The target is the bacterial ribonuclease E inhibitor RraB.

Target sequence: MQSSLERVLALFVRMTADGWDTAAPLTWAFYFVNSRKAPLLKIGAVLKDHRYTAGSLYQSEDGAWVLQVTKTEALTAENLHRRNQAFNDLAEHCGCELYDGWDVGKAKE

Starting binder sequence: GPEEYFLRYEEFMFEANAPKRLIMFLRENGVELDPDEVRAKFEEVAEEFDFEDLRANFSRLKEAFLARIEAGMDPDEAFRETAAEFRRSLAQ

Folding the sequences together gives this model.
């Protein structure tokens, strides 16, 4: 994923305009995409040790595998930009072709 | 209205990931192109067309490109012909 702090900051402004409280804990979802399942299982195992929850692992219509992981936390734009960089590195380390970005959701119990 | 559990800002995610999404789609369909060449060609296309138009039509555009490659068209020509078809479709 190509990430810049300026774009993430602009997106946080938009999230606030859309009604999200960006200073509060939110449930963040992160997506990894690969042609084979095994690299995604490795990413999932690594992130489980860092208190991420495996949200789903499914095969898309195009045949690619998708891993969703989630974590409920408060993130600044700076934190999220650094997370994007770290997840690009994690994907590369695990032999995963793409860290495909993130979603935001309401905090869950 | 119905509340979505997750909100994905797809226009930003598309701009950030589109060249790799195309490379992976081609590989899944047995087409191996040089990633740096695909990225360079995608950047040329992205300078001509609005990212929102590209995002909204990406499924159709990647299938049209793949069909040209499978018919034996050179990758550079396939990029040009796919872009030309898309340009005509936007002009109405």
């Amino acid at each position: 994923m190509q990430s810049s702090l300026e774009r993430v900051l602009a997106l946080f402004v938009r999230m606030t305009a859309d009604g999200w409280d960006t200073a509060a804990p939110l449930t963040w979802a992160f997506y990894f995409v690969n042609s084979r399942k095994a690299p995604l299982l490795k990413i999932g195992a690594v992130l489980k040790d860092h208190r991420y929850t495996a949200g789903s692992l499914y095969q898309s219509e195009d045949g690619a595998w998708v891993l969703q992981v989630t974590k409920t936390e408060a993130l600044t734009a700076e934190n999220l930009h650094r997370r994007n960089q770290a997840f690009n590195d994690l994907a590369e380390h695990c032999g995963c072709e793409l860290y495909d970005g993130w979603d935001v959701g309401k905090a869950k119990e | 209205g119905p509340e979505e559990y997750f909100l994905r800002y797809e226009e930003f995610m598309f701009e950030a990931n589109a060249p790799k999404r195309l490379i992976m789609f081609l590989r899944e369909n047995g087409v191996e192109l040089d990633p740096d060449e695909v990225r360079a060609k995608f950047e040329e296309v992205a300078e001509e067309f609005d990212f929102e138009d590209l995002r909204a039509n990406f499924s159709r555009l990647k299938e049209a490109f793949l069909a040209r490659i499978e018919a034996g068209m050179d990758p550079d020509e396939a990029f040009r012909e796919t872009a030309a078809e898309f340009r005509r479709s936007l002009a109405q």

None of these binders was made or tested, so every structure and every effect on binding is a computed prediction.

The starting design serves as the reference until a mutant improves on it. The first mutation is N17Y, in the binder's first helix, where the asparagine touches target M1 and hydrogen-bonds to target D100. The change is predicted to weaken binding greatly. The mutant cannot be placed reliably on the target, perhaps because a bulky ring does not fit a site that holds a small amide.

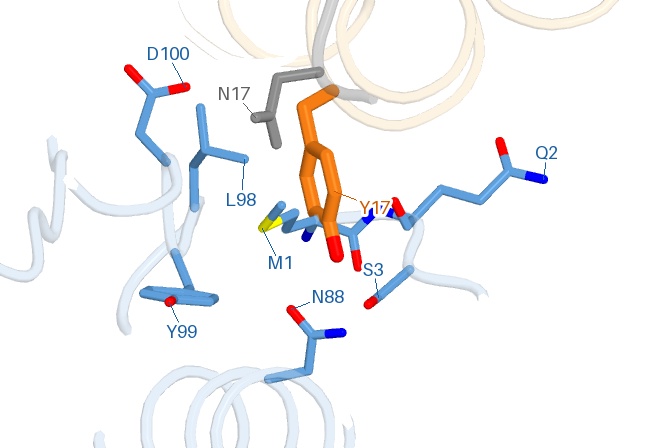
N17Y overlaid on the reference pose, with the old side chain in gray, the new one in orange and target residues, including M1, L98 and D100, in blue. In every panel, a dashed line is a polar contact in that particular model; the text counts only contacts that most of the models share.

One helical turn along, R21N replaces an arginine that forms a salt bridge with target D100. Predicted binding is much weaker, and no dependable bound structure emerges. Asparagine is neutral and probably too short to reach the carboxylate.

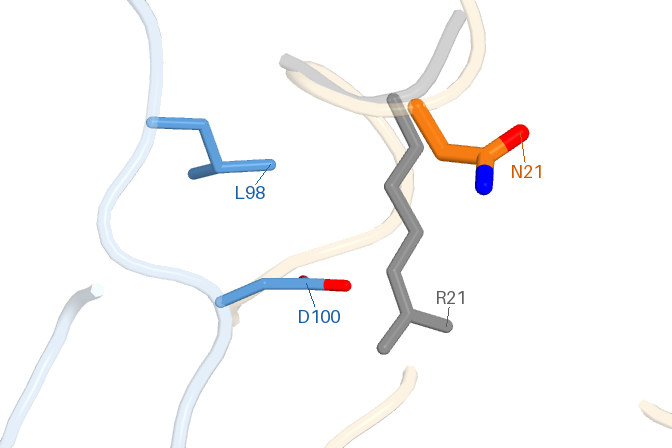
R21N overlaid on the reference pose, beside target L98 and D100.

R8Y alters the loop before the first helix, where the arginine pairs with target D103 and hydrogen-bonds to the backbone of target D100. It is predicted to weaken binding sharply. The mutant's position is uncertain, but the loss of a positive charge beside two aspartates is a plausible cause.

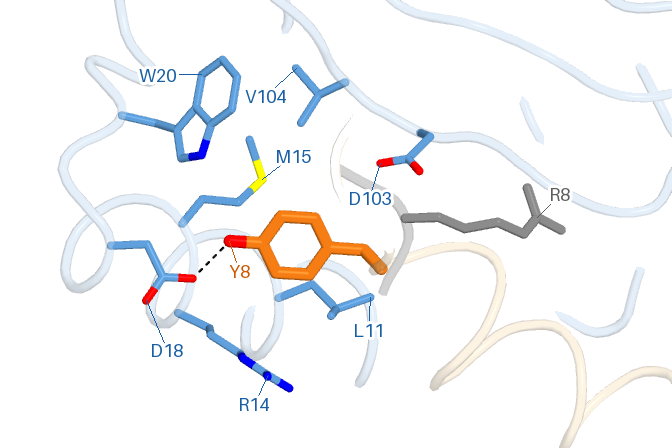
R8Y with target residues including W20, D103 and V104.

In the first helix, E11F puts phenylalanine in place of a glutamate that is salt-bridged to target R14. Modelled binding weakens greatly. The ring finds no lasting partner, the binder shifts, and binder F6 loses its contacts with target T27, A29 and D103. The charge pair may therefore help hold the neighboring loop in register.

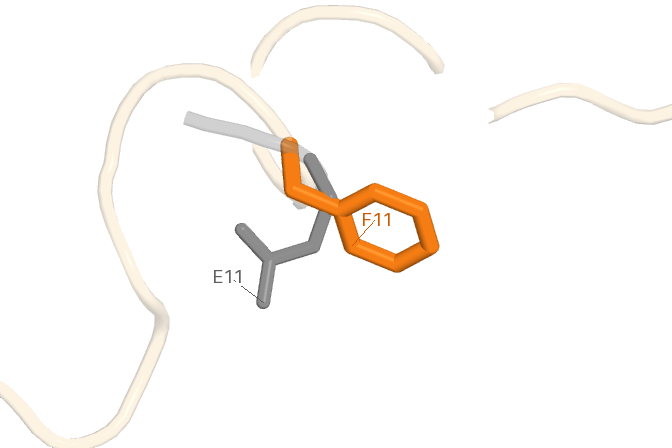
E11F with the reference binder overlaid on the new pose and no target residue close enough to draw.

Next door, F12S removes a ring that rests against target L11, from a residue whose backbone hydrogen-bonds to target R7. A large weakening of binding is predicted. The complex is too uncertain to read contacts from, though serine presumably cannot cover the hydrophobic surface that phenylalanine does.

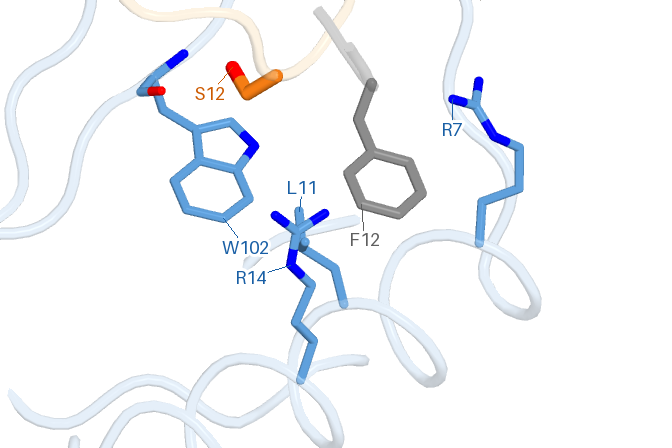
F12S overlaid on the reference pose, among target R7, L11, R14 and W102.

R8N exchanges the loop arginine that engages target D100 and D103 for a small amide. This is predicted to weaken binding severely, leaving no well-defined complex. Being polar seems insufficient here without arginine's charge and reach.

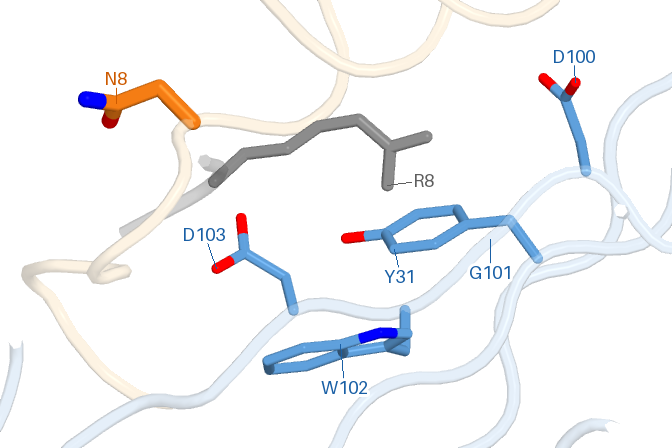
R8N with target Y31 and D100 through D103.

Toward the end of the first helix, R27H changes the salt-bridge partner of target E97. The mutant is predicted to bind far more weakly, and its placement is unreliable. Histidine is shorter and mostly uncharged at neutral pH, so it probably cannot maintain the pair.

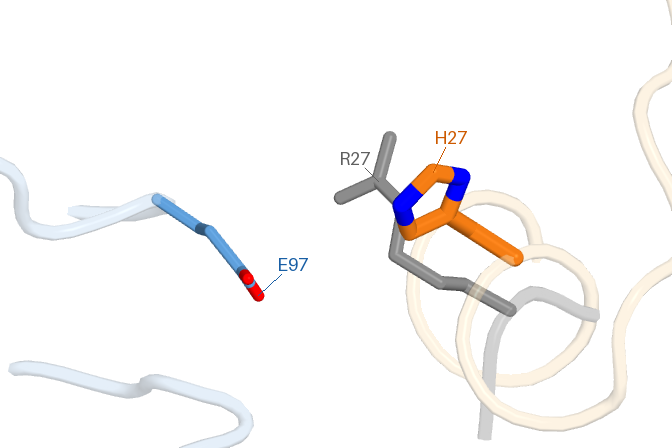
R27H beside target E97.

E28R reverses the charge of the adjacent binder residue, a glutamate lying against target S35. The mutation is predicted to strengthen binding, and this mutant becomes the reference. The arginine touches target D62 and A64, forming a salt bridge with D62 and a hydrogen bond to its backbone, while binder E15 loses its packing against target R7. Replacing an acid with a base near an acidic target loop likely turns repulsion into attraction.

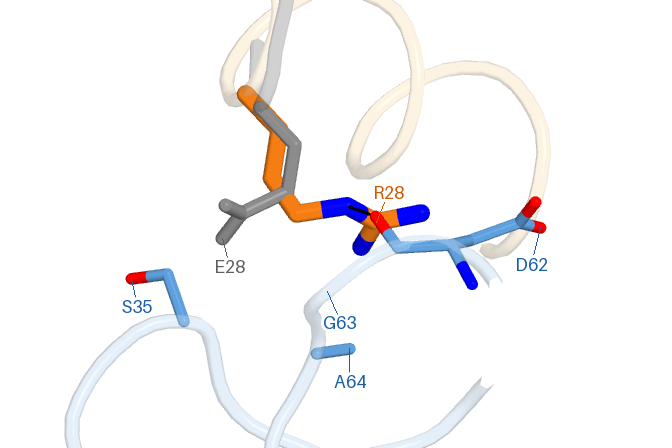
E28R with target S35, D62, G63 and A64.

E3D shortens a glutamate in the binder's N-terminal loop that has no persistent contact with the target. Predicted binding weakens. The aspartate has no such contact either, so the contacts do not explain the result.

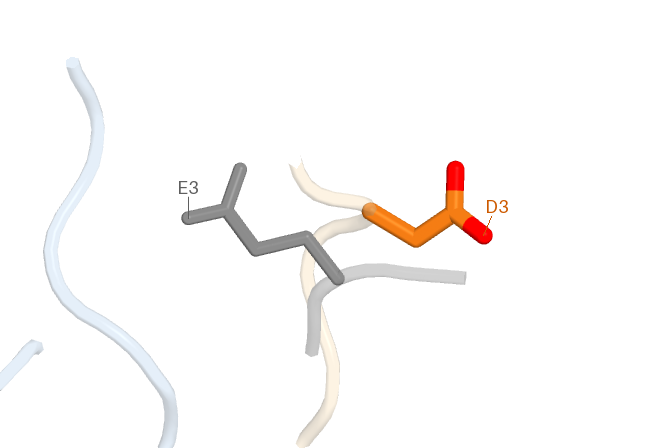
E3D with the reference binder overlaid on the new pose and no target residue near enough to show.

In the same loop, L7Q replaces a leucine that leans on target W20 and shares a backbone-to-backbone hydrogen bond with target V104. Binding is predicted to stay about the same, and the reference keeps leucine. Glutamine preserves both contacts and adds a hydrogen bond to W20, while binder R8 loses a salt bridge with target D100. These changes may offset each other, or the backbone bond may matter more than the side chain.

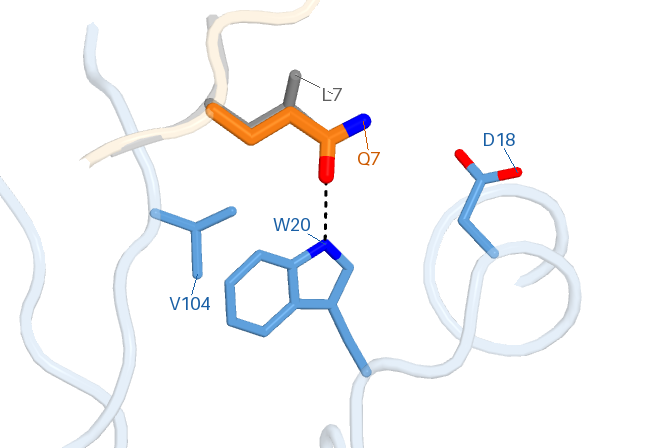
L7Q with target D18, W20 and V104.

R8N is now made in the reference carrying E28R, where binder R8 forms salt bridges with target D100 and D103 and hydrogen-bonds to the D100 backbone. It is predicted to weaken binding. This time a complex can be modelled, with the new residue making only a hydrogen bond from its backbone to D103. The missing charge pairs are the likely cost.

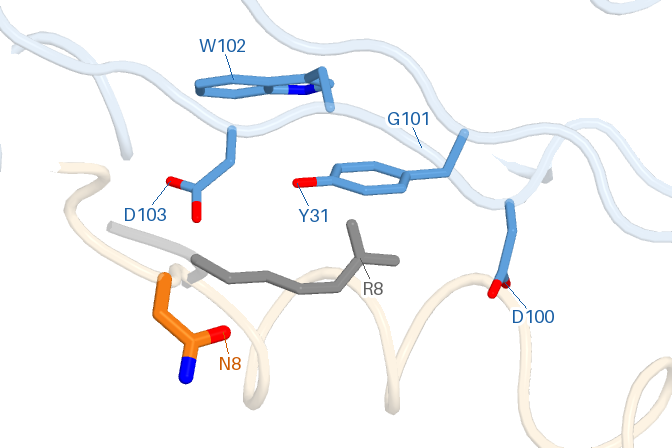
R8N beside target Y31, D100, G101, W102 and D103.

R8F substitutes a nonpolar ring for that same partner of target D100 and D103. Computed binding is weaker than for the reference. Only a bond from the residue's backbone to D103 is left, and added contacts of binder F25 with target D62 and binder R28 with target S35 apparently do not compensate. Tyrosine, asparagine and phenylalanine all fall short, which suggests that this acidic patch favors a positive charge.

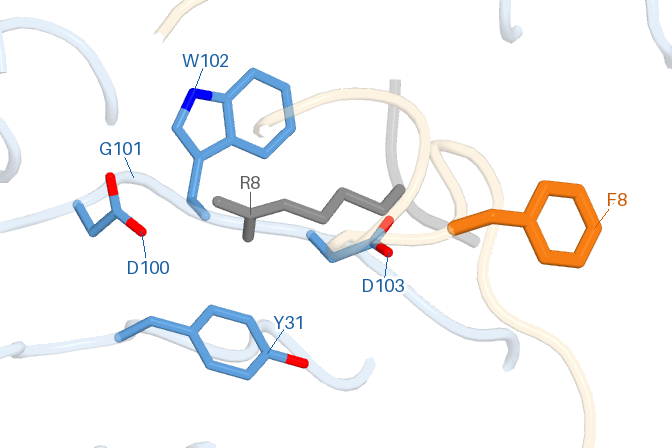
R8F with target residues including Y31, D100 and D103.

R28I swaps the first-helix arginine that pairs with target D62 and touches target A64 for a branched hydrocarbon. Predicted binding strengthens, making this mutant the new reference. Isoleucine nestles against target S35, G63 and A64. Binder Y9, M24 and F25 gain contacts with target W102, N34 and D62, respectively, although binder K20 loses its hydrogen bond to the backbone of target E97. The salt bridge at position 28 is thus dispensable. Both replacements remove the original negative charge near D62, and isoleucine may also let the helix sit more snugly.

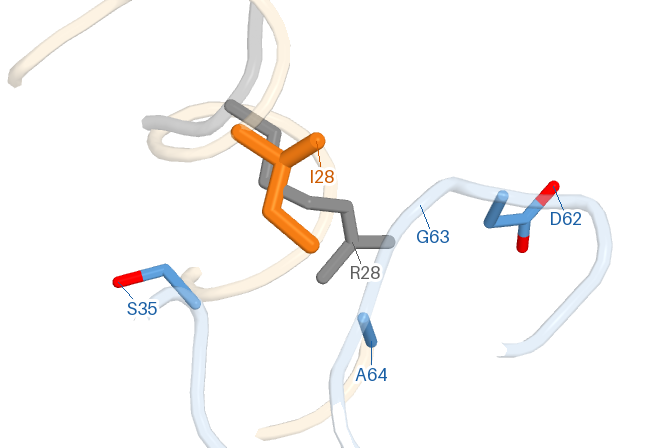
R28I with target S35, D62, G63 and A64.

Y9V shrinks a loop tyrosine that lies among target L11, R14, M15 and W102 and hydrogen-bonds to target D18. It is predicted to weaken binding greatly. Valine touches only target D103, and binder R8 loses its bonds to target D100 and its packing against D103, though binder N17 gains hydrogen bonds to D100. The large ring probably anchors the loop and positions its neighbor.

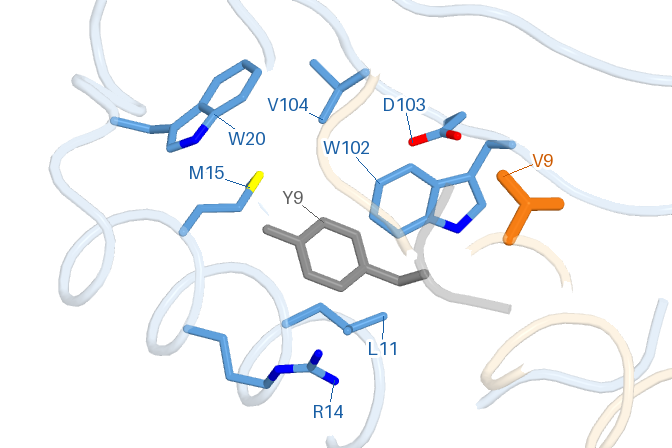
Y9V with target residues including L11, R14, M15, W102 and D103.

Back in the first helix, M13Q changes a methionine in contact with target M1, G101 and W102. The prediction is weaker binding. Glutamine still touches W102 and hydrogen-bonds to its backbone, but gives up M1 and G101. Here a new polar bond seems not to repay lost nonpolar packing.

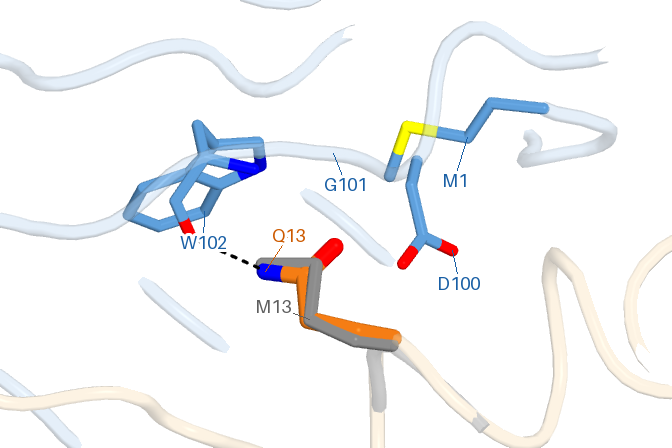
M13Q with target M1, D100, G101 and W102.

Y9F removes just the hydroxyl from the loop tyrosine that hydrogen-bonds to target D18 and sits against target L11, R14, M15 and W102. This is predicted to weaken binding. The ring keeps its packing, but the D18 bond disappears. Binder R8 also loses its bonds to target D100 and binder F12 its contact with target S3, while binder N17 gains a bond to the D100 backbone. Since valine costs more than phenylalanine, both ring and hydroxyl appear to contribute.

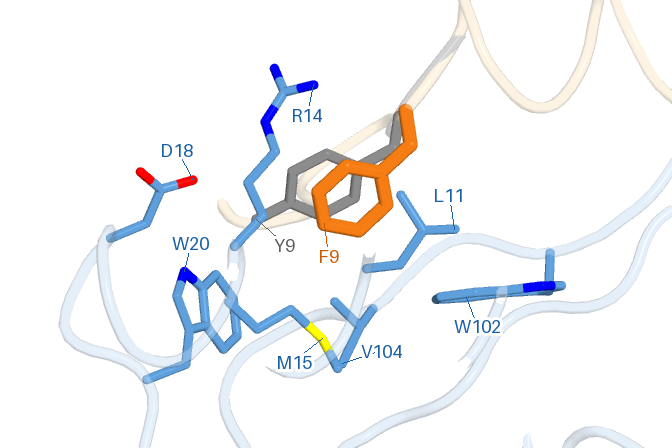
Y9F with target residues including L11, R14, M15, D18 and W102.

F6R introduces a charge where a loop phenylalanine spreads across the target's strands at T27, A29, T70 and D103 through G105. Predicted binding is essentially unchanged, and the mutation is not kept. The arginine touches target V104, pairs with target D103 and hydrogen-bonds to the backbones of T27 and D103. Among other shifts, binder R8 loses its salt bridges and binder Y9 its contact with target W102. The two arginines may compete for one acidic patch, cancelling any gain.

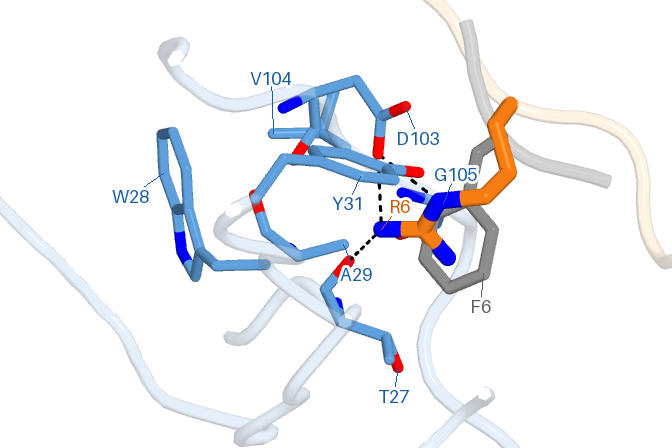
F6R with target residues including T27, A29, D103 and V104.

E15D trims one methylene from a first-helix glutamate that forms a salt bridge with target R7. Binding is predicted to weaken greatly, and no trustworthy bound arrangement is found. Because the charge is preserved, the likely causes are aspartate's shorter reach and its lower tendency to form helices.

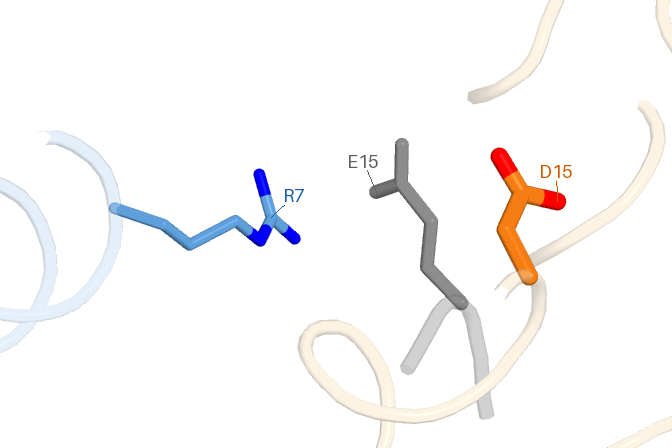
E15D beside target R7.

The best design is the R28I mutant, which differs from the start only by E28I. It is predicted to bind far more strongly than the starting design, and its interface is modelled with confidence.

Final binder sequence: GPEEYFLRYEEFMFEANAPKRLIMFLRINGVELDPDEVRAKFEEVAEEFDFEDLRANFSRLKEAFLARIEAGMDPDEAFRETAAEFRRSLAQ

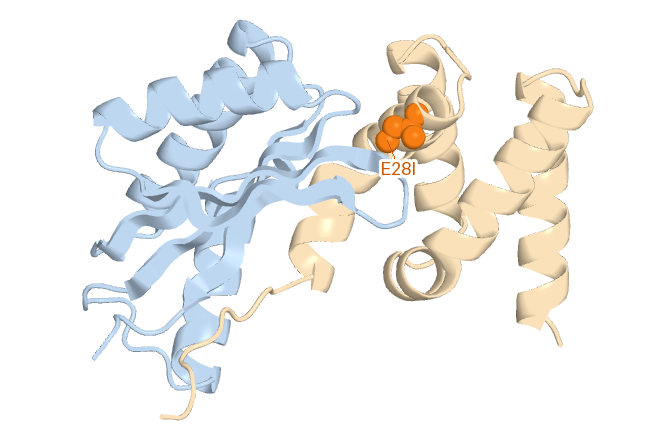
The whole final complex, with the target in pale blue, the binder in pale orange and the E28I side chain as orange spheres.

Against RraB, the predictions favor a binder that grips with a loop and the helix that follows it. In the loop, they favor arginine at position 8 for target D100 and D103, and tyrosine at 9, with its ring against target L11 and M15 and its hydroxyl at target D18. Positions 6 and 7 are more forgiving, accepting arginine and glutamine, respectively.

Along the helix, they favor nonpolar F12 and M13, a compact N17, and long charged side chains that complement the target: binder E11 and E15 for target R14 and R7, and binder R21 and R27 for target D100 and E97. At position 28, isoleucine is preferred to arginine, and both to glutamate. The changes to avoid are shortening or neutralizing those charged partners or R8, stripping the ring or hydroxyl from Y9, making positions 12 or 13 polar, and putting a bulky ring at 17.